The target is a bacterial 2Fe-2S ferredoxin-type domain-containing protein.

Target sequence: MITFKLNGKTVQGDGGEYILPVAQRNGVEIPTLCHHKVLEPAGMCRLCTVELFDGRRSRFVTSCNYPIWEGMEVKTDSARVRQGRKLIVEMLLARCPDVPVLKRLGTEYGVEEPCLSG

Starting minibinder sequence: PSRFRVFIRRRSAEEAADDFFTFVLMMADDEEEMRRFLSEFIKEYASEGKDLGELLRALKSFAKSLSESGEEDDYDDLGEFFELMFSEVEEELQ

Folding the sequences together gives this model.
Amino acid sequence: MITFKLNGKTVQGDGGEYILPVAQRNGVEIPTLCHHKVLEPAGMCRLCTVELFDGRRSRFVTSCNYPIWEGMEVKTDSARVRQGRKLIVEMLLARCPDVPVLKRLGTEYGVEEPCLSG
Amino acid sequence: PSRFRVFIRRRSAEEAADDFFTFVLMMADDEEEMRRFLSEFIKEYASEGKDLGELLRALKSFAKSLSESGEEDDYDDLGEFFELMFSEVEEELQ
Repeated sequence: MITFKLNGKTVQGDGGEYILPVAQRNGVEIPTLCHHKVLEPAGMCRLCTVELFDGRRSRFVTSCNYPIWEGMEVKTDSARVRQGRKLIVEMLLARCPDVPVLKRLGTEYGVEEPCLSG
Repeated sequence: PSRFRVFIRRRSAEEAADDFFTFVLMMADDEEEMRRFLSEFIKEYASEGKDLGELLRALKSFAKSLSESGEEDDYDDLGEFFELMFSEVEEELQ
């Protein structure tokens, strides 16, 4: 059993679990497109990216395929994480503007209008 | 490839630089990839008819900010790396 911090709250998971399932069962929403077969495979779209502090440094990891370990500190919705998701959604909408889940994410993250046609 | 154009338009140079740093932090696996992304970003920024001087100034300001905000050591090495990388790419564009 592994104990770590998720948005400042202490949570627990089993060894070998990824961050995403632990976050989900603790009521923490992390956007993902791994269920959308047309857009990107799981872990490739990077929408599930979260901020990880290991006691020395912060960096981004993809929560859908990054294993939990003892004492990690995870922020799932920091300003930098939200900015990154907005950028990804903008890029995806430029390629696939008519996908309903992308339109909803665009509204959620403040993506105003497509910048590109073509 | 026009991957950066979607977030270059309708943005100030400061917003575009901040977005670029966020993209690199999330997407680049190593130093060489960071250089390629920066070179591509600068070329796309210029191709949109925008002021490269403003962009480079904003990028240098963010890089210096990362170097100086050392209480979260997670970004300080990147600040120095980006400052060096800007000099190299500036030379390539001349």

All structures and changes in binding described here are inferred by computation, and none has been measured.

## Mutant 1: Arg10 and Ser61

With Arg10 changed to Lys and Ser61 to Arg, the binder is predicted to bind about as tightly as the starting design, which remains the incumbent. Arg10, in a loop, only grazes target Glu113, and the lysine finds no lasting partner. Position 61 in helix 4 has none with either side chain, so there appears to be little to gain or lose.

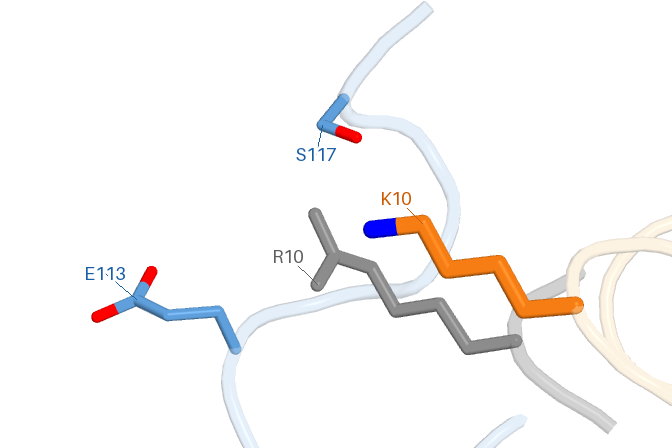
Binder Arg10 to Lys, with the old side chain in gray, the new one in orange, and target Glu113 and Ser117 in blue. In every panel, a dashed line is a polar contact in that particular model; the text counts only contacts that most of the models share.

## Mutant 2: Phe20 and Asp74

This mutant takes Phe20 to Met and Asp74 to Tyr, and is predicted to bind more tightly. In helix 5, Asp74 lies against target Arg57 and Ser58 and hydrogen-bonds to the serine. The tyrosine rests on target Ser58 and Arg59 instead, and binder Glu72 also reaches that serine. The broad ring may offer a better packing surface, although an indirect effect of position 20, which does not engage the target, cannot be excluded. Both replacements are carried forward.

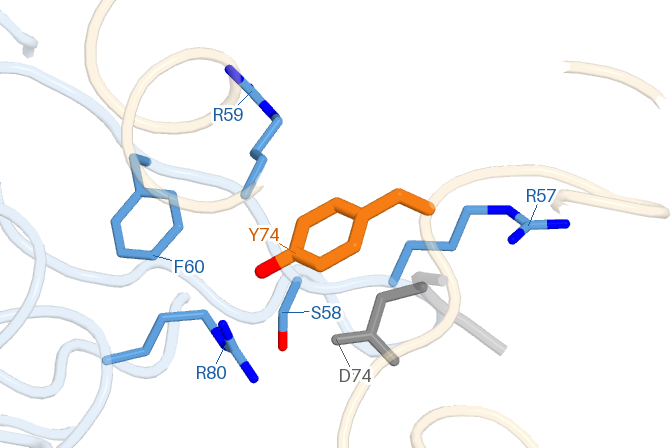
Binder Asp74 to Tyr, shown with target Arg57, Ser58, Arg59, Phe60 and Arg80.

## Mutant 3: Arg10 and Asp18

Arg10 to Lys and Asp18 to Glu give a mutant predicted to bind more weakly than the incumbent. Position 10 stays at the fringe, brushing target Cys115. In helix 2, Asp18 forms a salt bridge with target Arg80 that glutamate fails to reproduce, and binder Thr22 loses its hydrogen bond to target Gln83. Since the charge is conserved, the extra methylene probably misplaces the carboxylate. Neither replacement is kept.

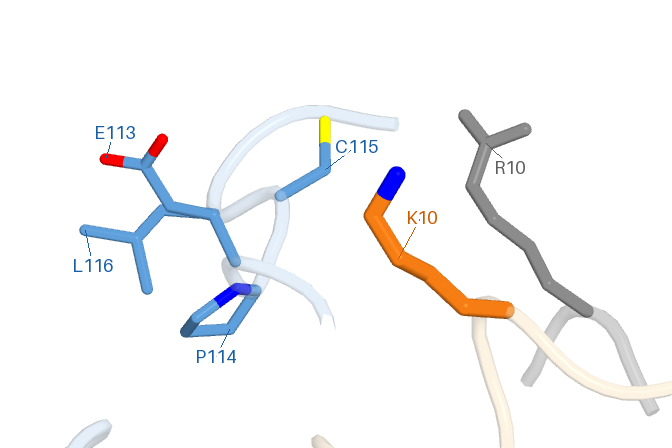
Binder Arg10 to Lys beside target Glu113, Pro114, Cys115 and Leu116.

## Mutant 4: Asp73 and Glu88

After Asp73 goes to Glu and Glu88 to Ala, both in helix 5, the binder is predicted to bind more tightly and becomes the incumbent. The local contacts do not explain why. Position 73 trades a backbone hydrogen bond to target Arg57 for glancing contact, position 88 stays off the interface, and binder Glu72 and Tyr74 lose their packing. The benefit may arise around helix 1, where binder Arg3, Val6 and Phe7 gain contact with target Met91, Ala94 and Glu90, respectively.

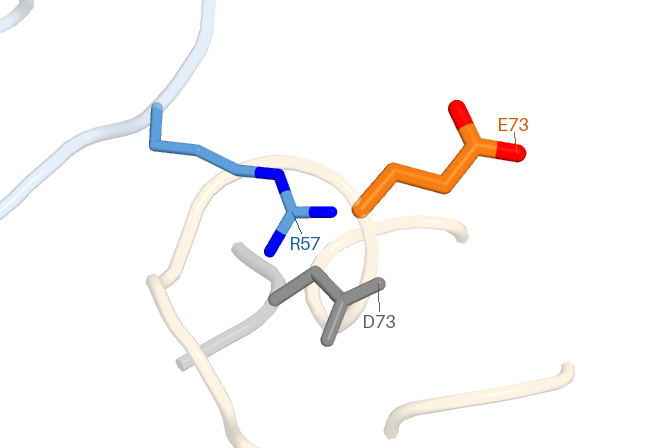
Binder Asp73 to Glu, shown with target Arg57.

## Mutant 5: Met26

The single replacement Met26 to Arg is predicted to make the design bind more weakly. From helix 2, methionine fits against target Thr49, Phe60, Val81 and Gly84, a largely nonpolar patch. Arginine keeps the backbone hydrogen bond to target Arg46 and adds bonds to the target's main chain, but brings its positive charge close to target Arg85. Repulsion and the cost of stripping water from a charged group probably outweigh the new bonds. Methionine stays.

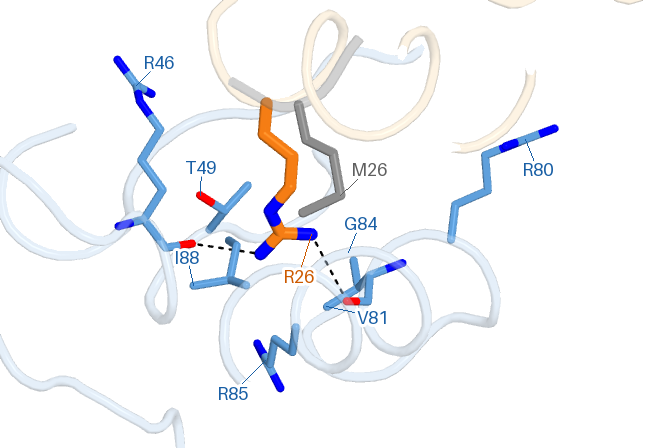
Binder Met26 to Arg among target Arg46, Thr49, Val81, Gly84, Arg85 and Ile88.

## Mutant 6: Leu93

Changing Leu93 to Lys yields a new incumbent, predicted to bind more tightly. Neither side chain engages the target from this end of helix 5, and some contacts elsewhere disappear, including a salt bridge that binder Arg10 has by now formed with target Glu90. The interface thus offers no explanation. Lysine may simply suit the end of the helix better than leucine does.

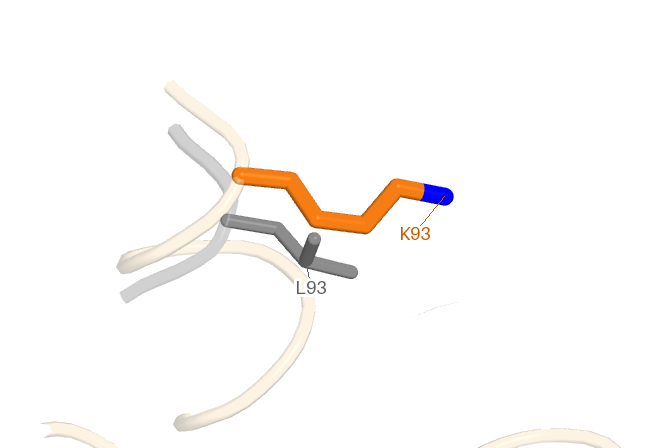
Binder Leu93 to Lys, with no target residue near enough to be drawn.

## Mutant 7: Leu25 and Tyr45

Leu25 to Met is combined with Tyr45 to Ala, and the result is predicted to bind more tightly. Like leucine, the methionine in helix 2 leans on target Phe60, and its flexible, sulfur-bearing chain may fit the ring better. Position 45 in helix 3 stays clear of the target. Elsewhere, binder Phe7 and Arg10 recover their contacts with target Glu90, and binder Tyr74 hydrogen-bonds to target Glu51, though binder Asp76 loses a salt bridge to target Arg57. The credit cannot be divided, and both replacements pass into the incumbent.

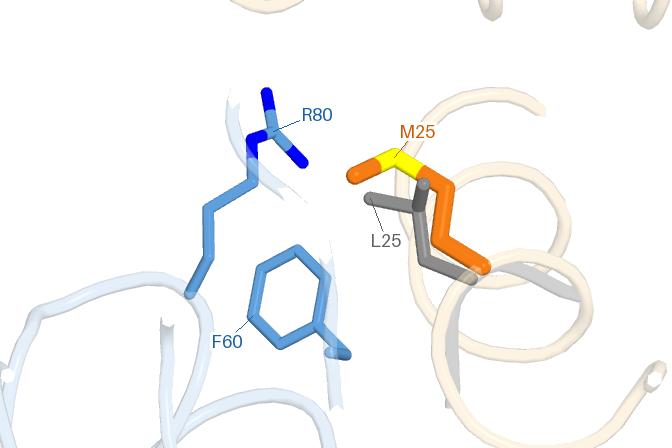
Binder Leu25 to Met, shown with target Phe60 and Arg80.

## Mutant 8: Phe86

With Phe86 changed to Arg, the mutant is predicted to bind more weakly and is set aside. This helix 5 position makes no stable contact with the target in either form, yet the salt bridge between binder Arg10 and target Glu90 breaks. One possibility is that the phenylalanine supports the binder's own fold, which a charged side chain disturbs.

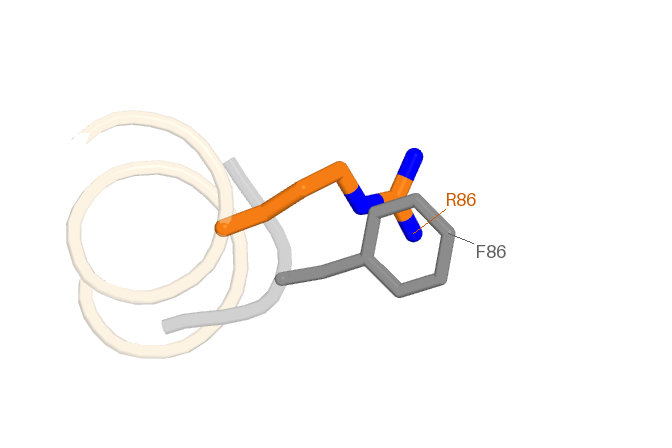
Binder Phe86 to Arg, with no target residue close enough to appear.

## Mutant 9: Glu72

Trimming Glu72 to Ala produces a binder predicted to bind more weakly, so the glutamate is retained. It only skims target Arg56 from helix 5, but alanine gives up even that, along with any longer-range attraction to this arginine-rich loop. Binder Val6, Phe7 and Arg10 also lose contacts with target Ala94 or Glu90, suggesting that the effect spreads across the interface.

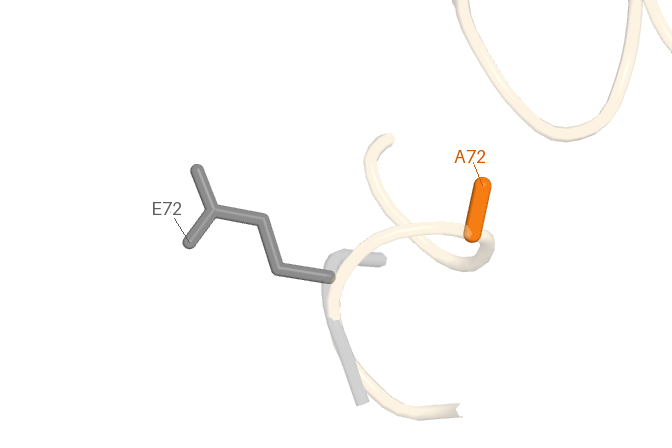
Binder Glu72 to Ala, with the old binder laid onto the new pose and no target residue near enough to draw.

## Mutant 10: Gly70 and Asp77

Here Gly70 goes to Glu and Asp77 to Phe, and the mutant is predicted to bind far more weakly. Asp77 in helix 5 pairs with target Arg57, whereas phenylalanine cannot form a salt bridge and finds no other partner. The new loop glutamate makes only marginal contact with target residues 56 to 58. The binder shifts, gaining some packing along helix 2 but losing contacts at its own Arg3, Val6 and Phe7. Either the missing charge pair or the loss of a flexible glycine could be responsible. The incumbent stands.

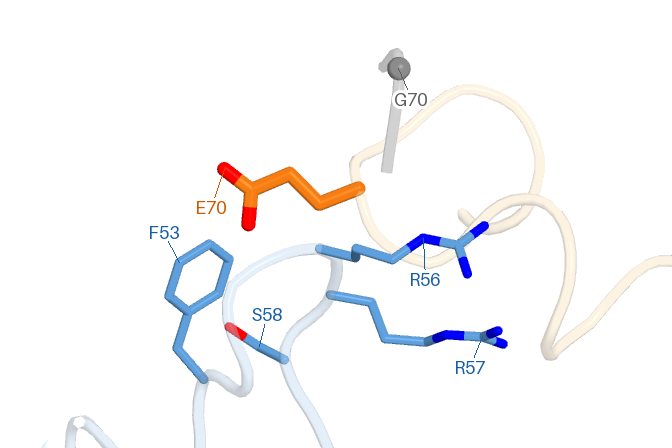
Binder Gly70 to Glu with target Phe53, Arg56, Arg57 and Ser58, the old binder superimposed on the new pose.

## Mutant 11: Phe37 and Glu72

Pairing Phe37 to Leu with Glu72 to Ala gives a design predicted to bind more weakly, and both are dropped. Position 37 in helix 3 lies outside the interface, and position 72 again loses its light touch on target Arg56. Helix 2 gains packing, but helix 1 lets go of target Glu90, and binder Tyr74 loses its bond to target Glu51. As the alanine is unfavorable alone, the leucine evidently fails to rescue it.

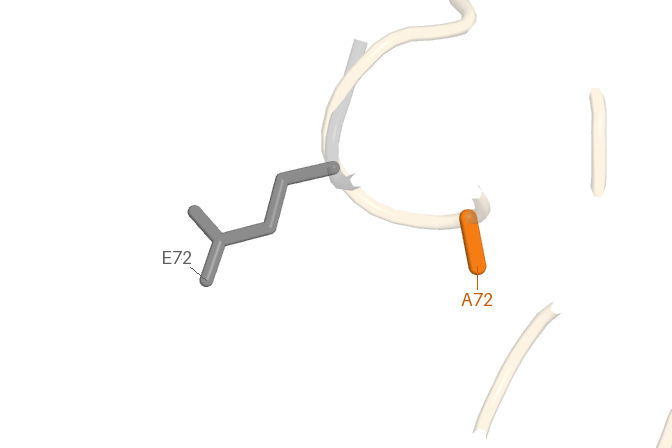
Binder Glu72 to Ala, with the old binder overlaid on the new pose and no target residue within drawing range.

## Mutant 12: Phe62 and Leu78

The mutant carrying Phe62 to Leu and Leu78 to Ala is predicted to bind more weakly. Phe62 in helix 4 scarcely reaches target Arg80 and leucine loses that contact, while position 78 in helix 5 has no partner before or after. Both side chains shrink, which may loosen the packing between the binder's helices. Helix 1 does lose contacts with target Glu90 and Ala94. The incumbent is unchanged.

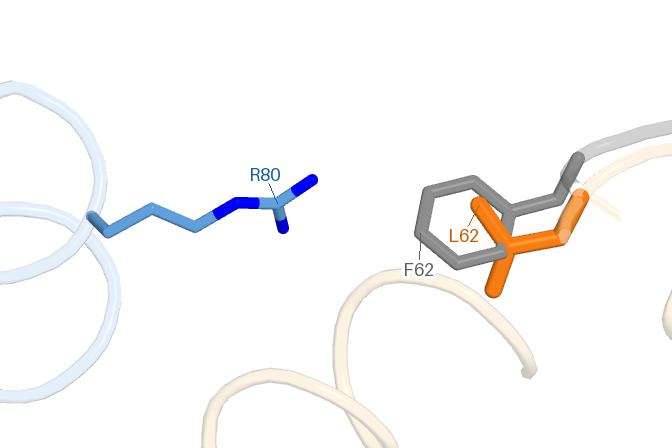
Binder Phe62 to Leu, shown with target Arg80.

## Mutant 13: Thr22 and Met25

When Thr22 goes to Glu and Met25 to Tyr, the binder is predicted to bind far more weakly. Each looks reasonable locally: the tyrosine still meets target Phe60, and the glutamate exchanges threonine's hydrogen bonds to target Arg80 and Gln83 for a salt bridge with that arginine. However, binder Asp18 loses its bonds to both target residues, and binder Asp19 its bond to the glutamine. The added carboxylate may displace its neighbors from an established network, though the bulkier tyrosine could share the blame. Neither is adopted.

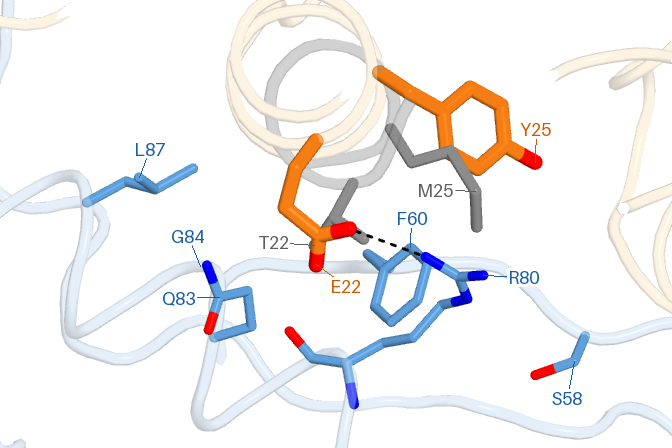
Binder Thr22 to Glu and Met25 to Tyr, with target Phe60, Arg80, Gln83 and Leu87.

## Mutant 14: Phe7 and Asp19

Phe7 to Trp together with Asp19 to Gln makes a mutant predicted to bind much more weakly, and it is discarded. Tryptophan preserves the packing of helix 1 on target Leu87, Glu90 and Met91, and adds a hydrogen bond to the leucine's backbone. Glutamine still touches target Gln83 but no longer hydrogen-bonds to it, and the bond from binder Tyr74 to target Glu51 also goes. The lost polar bonds are a plausible cause, but the larger ring cannot be cleared.

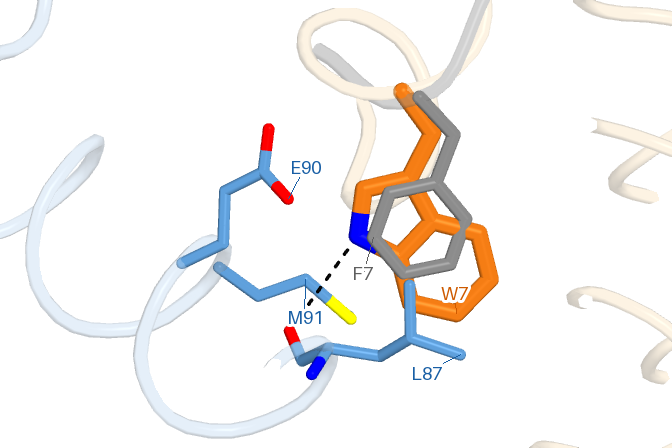
Binder Phe7 to Trp beside target Leu87, Glu90 and Met91.

## Mutant 15: Arg3

A lone charge reversal, Arg3 to Glu, leaves the binder predicted to bind far more weakly. Both side chains lie on target Met91 from the N-terminal loop, so that contact does not account for the difference. Binder Val6 loses its contact with target Ala94, and binder Phe7 its contact with target Glu90. The negative charge may alter how helix 1 sits near that acidic residue. Arginine is kept.

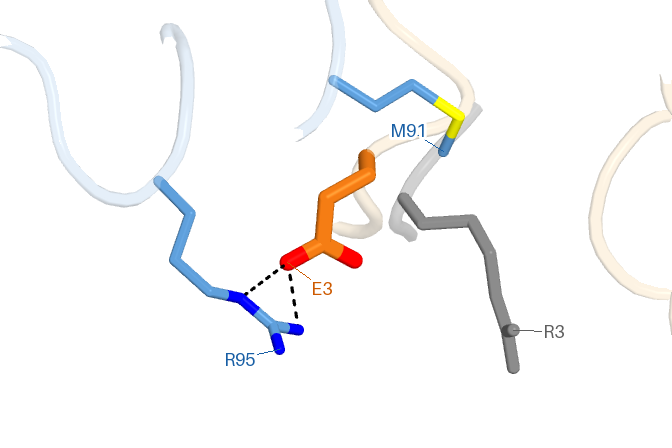
Binder Arg3 to Glu, shown with target Met91 and Arg95.

## Mutant 16: Phe7

With Phe7 changed to Leu, the design is predicted to bind more weakly. The phenyl ring spans target Leu87, Glu90 and Met91, while leucine reaches only the methionine, and binder Arg3 slips off that same residue. Hydrophobic character alone seems insufficient without the reach to cover this stretch of the target helix. The incumbent keeps its phenylalanine.

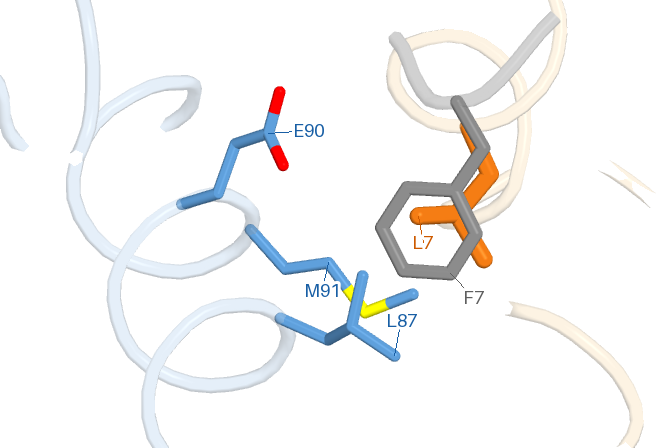
Binder Phe7 to Leu beside target Leu87, Glu90 and Met91.

## Mutant 17: Arg10 and Asp18

This mutant joins Arg10 to Lys with Asp18 to Tyr and is predicted to bind far more weakly. In the incumbent, Arg10 forms a salt bridge with target Glu90 and a hydrogen bond to the backbone of target Glu112, and the lysine holds neither. Tyrosine forfeits the aspartate's bonds to target Arg80 and Gln83, and binder Thr22 loses its hydrogen bonds to the same pair. As in mutant 3, Asp18 appears to support a wider network, though it is not changed alone. Both replacements are rejected.

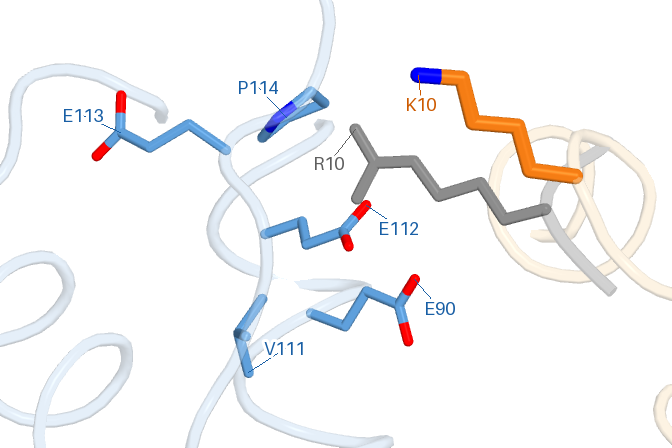
Binder Arg10 to Lys with target Glu90, Val111, Glu112, Glu113 and Pro114.

## Mutant 18: Arg10 and Glu73

With Arg10 to Lys and Glu73 to Tyr, the binder is predicted to bind much more weakly, and the incumbent remains. This time lysine preserves the bonds to target Glu90 and Glu112, which points toward position 73. Despite the nearby like charge of target Glu51, Glu73 now nestles against target Phe53, Arg57 and Ser58 and shares a main-chain hydrogen bond with the serine. Tyrosine loses that bond and turns toward target Phe60 and Arg80, while binder Tyr74 leaves target Glu51. The replacement probably pulls this segment out of register with the target strand.

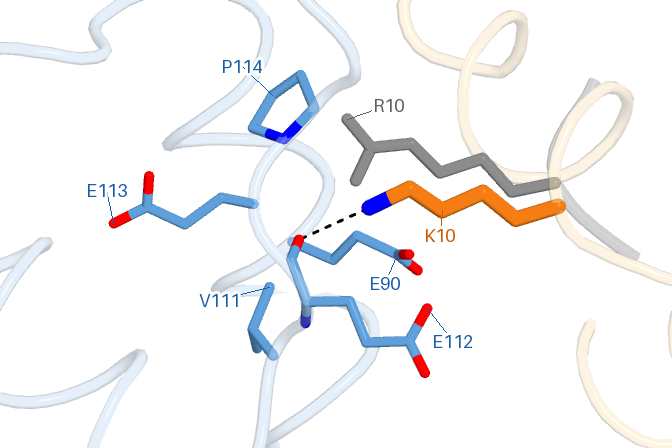
Binder Arg10 to Lys, shown with target Glu90 and target residues Val111 to Pro114.

## What the target asks of a binder

The best design overall is mutant 7, predicted to bind far more tightly than the start, with a confidently modelled interface. It carries Phe20 to Met, Leu25 to Met, Tyr45 to Ala, Asp73 to Glu, Asp74 to Tyr, Glu88 to Ala and Leu93 to Lys.

Final sequence: PSRFRVFIRRRSAEEAADDMFTFVMMMADDEEEMRRFLSEFIKEAASEGKDLGELLRALKSFAKSLSESGEEEYYDDLGEFFELMFSAVEEEKQ

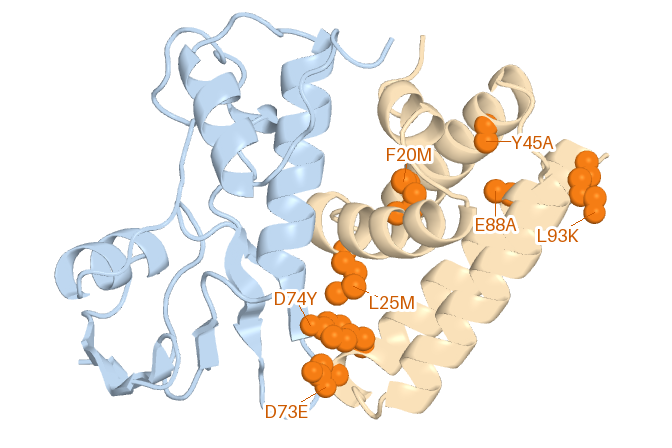
The whole final complex, with the target in pale blue, the binder in pale orange and the side chains that differ from the start as orange spheres.

The predictions favor a helix 2 that is polar at one end and nonpolar at the other. Short side chains at binder Asp18, Asp19 and Thr22 form a network with target Arg80 and Gln83. Binder Phe23 and the methionines at 25, 26 and 27 cover a surface that includes target Phe60, Gly84, Ile88 and Met91.

On one flank, they favor binder Val6 and Phe7 against the target helix, with arginine at binder position 3 over target Met91 and basic residues at 10 and 11 facing target Glu90. On the other, they favor binder Glu73 and Tyr74 along target Ser58, with acidic residues at binder positions 72 and 77 facing target Arg56 and Arg57.

The predictions argue against a positive charge at binder position 26, a negative one at 3, a smaller side chain at 7, longer ones in the polar network, and aromatic rings at 73 or 77, although the last two warnings rest on paired replacements. They also favor keeping binder Phe62, Leu78 and Phe86, which hardly meet the target but may hold the binding helices in place.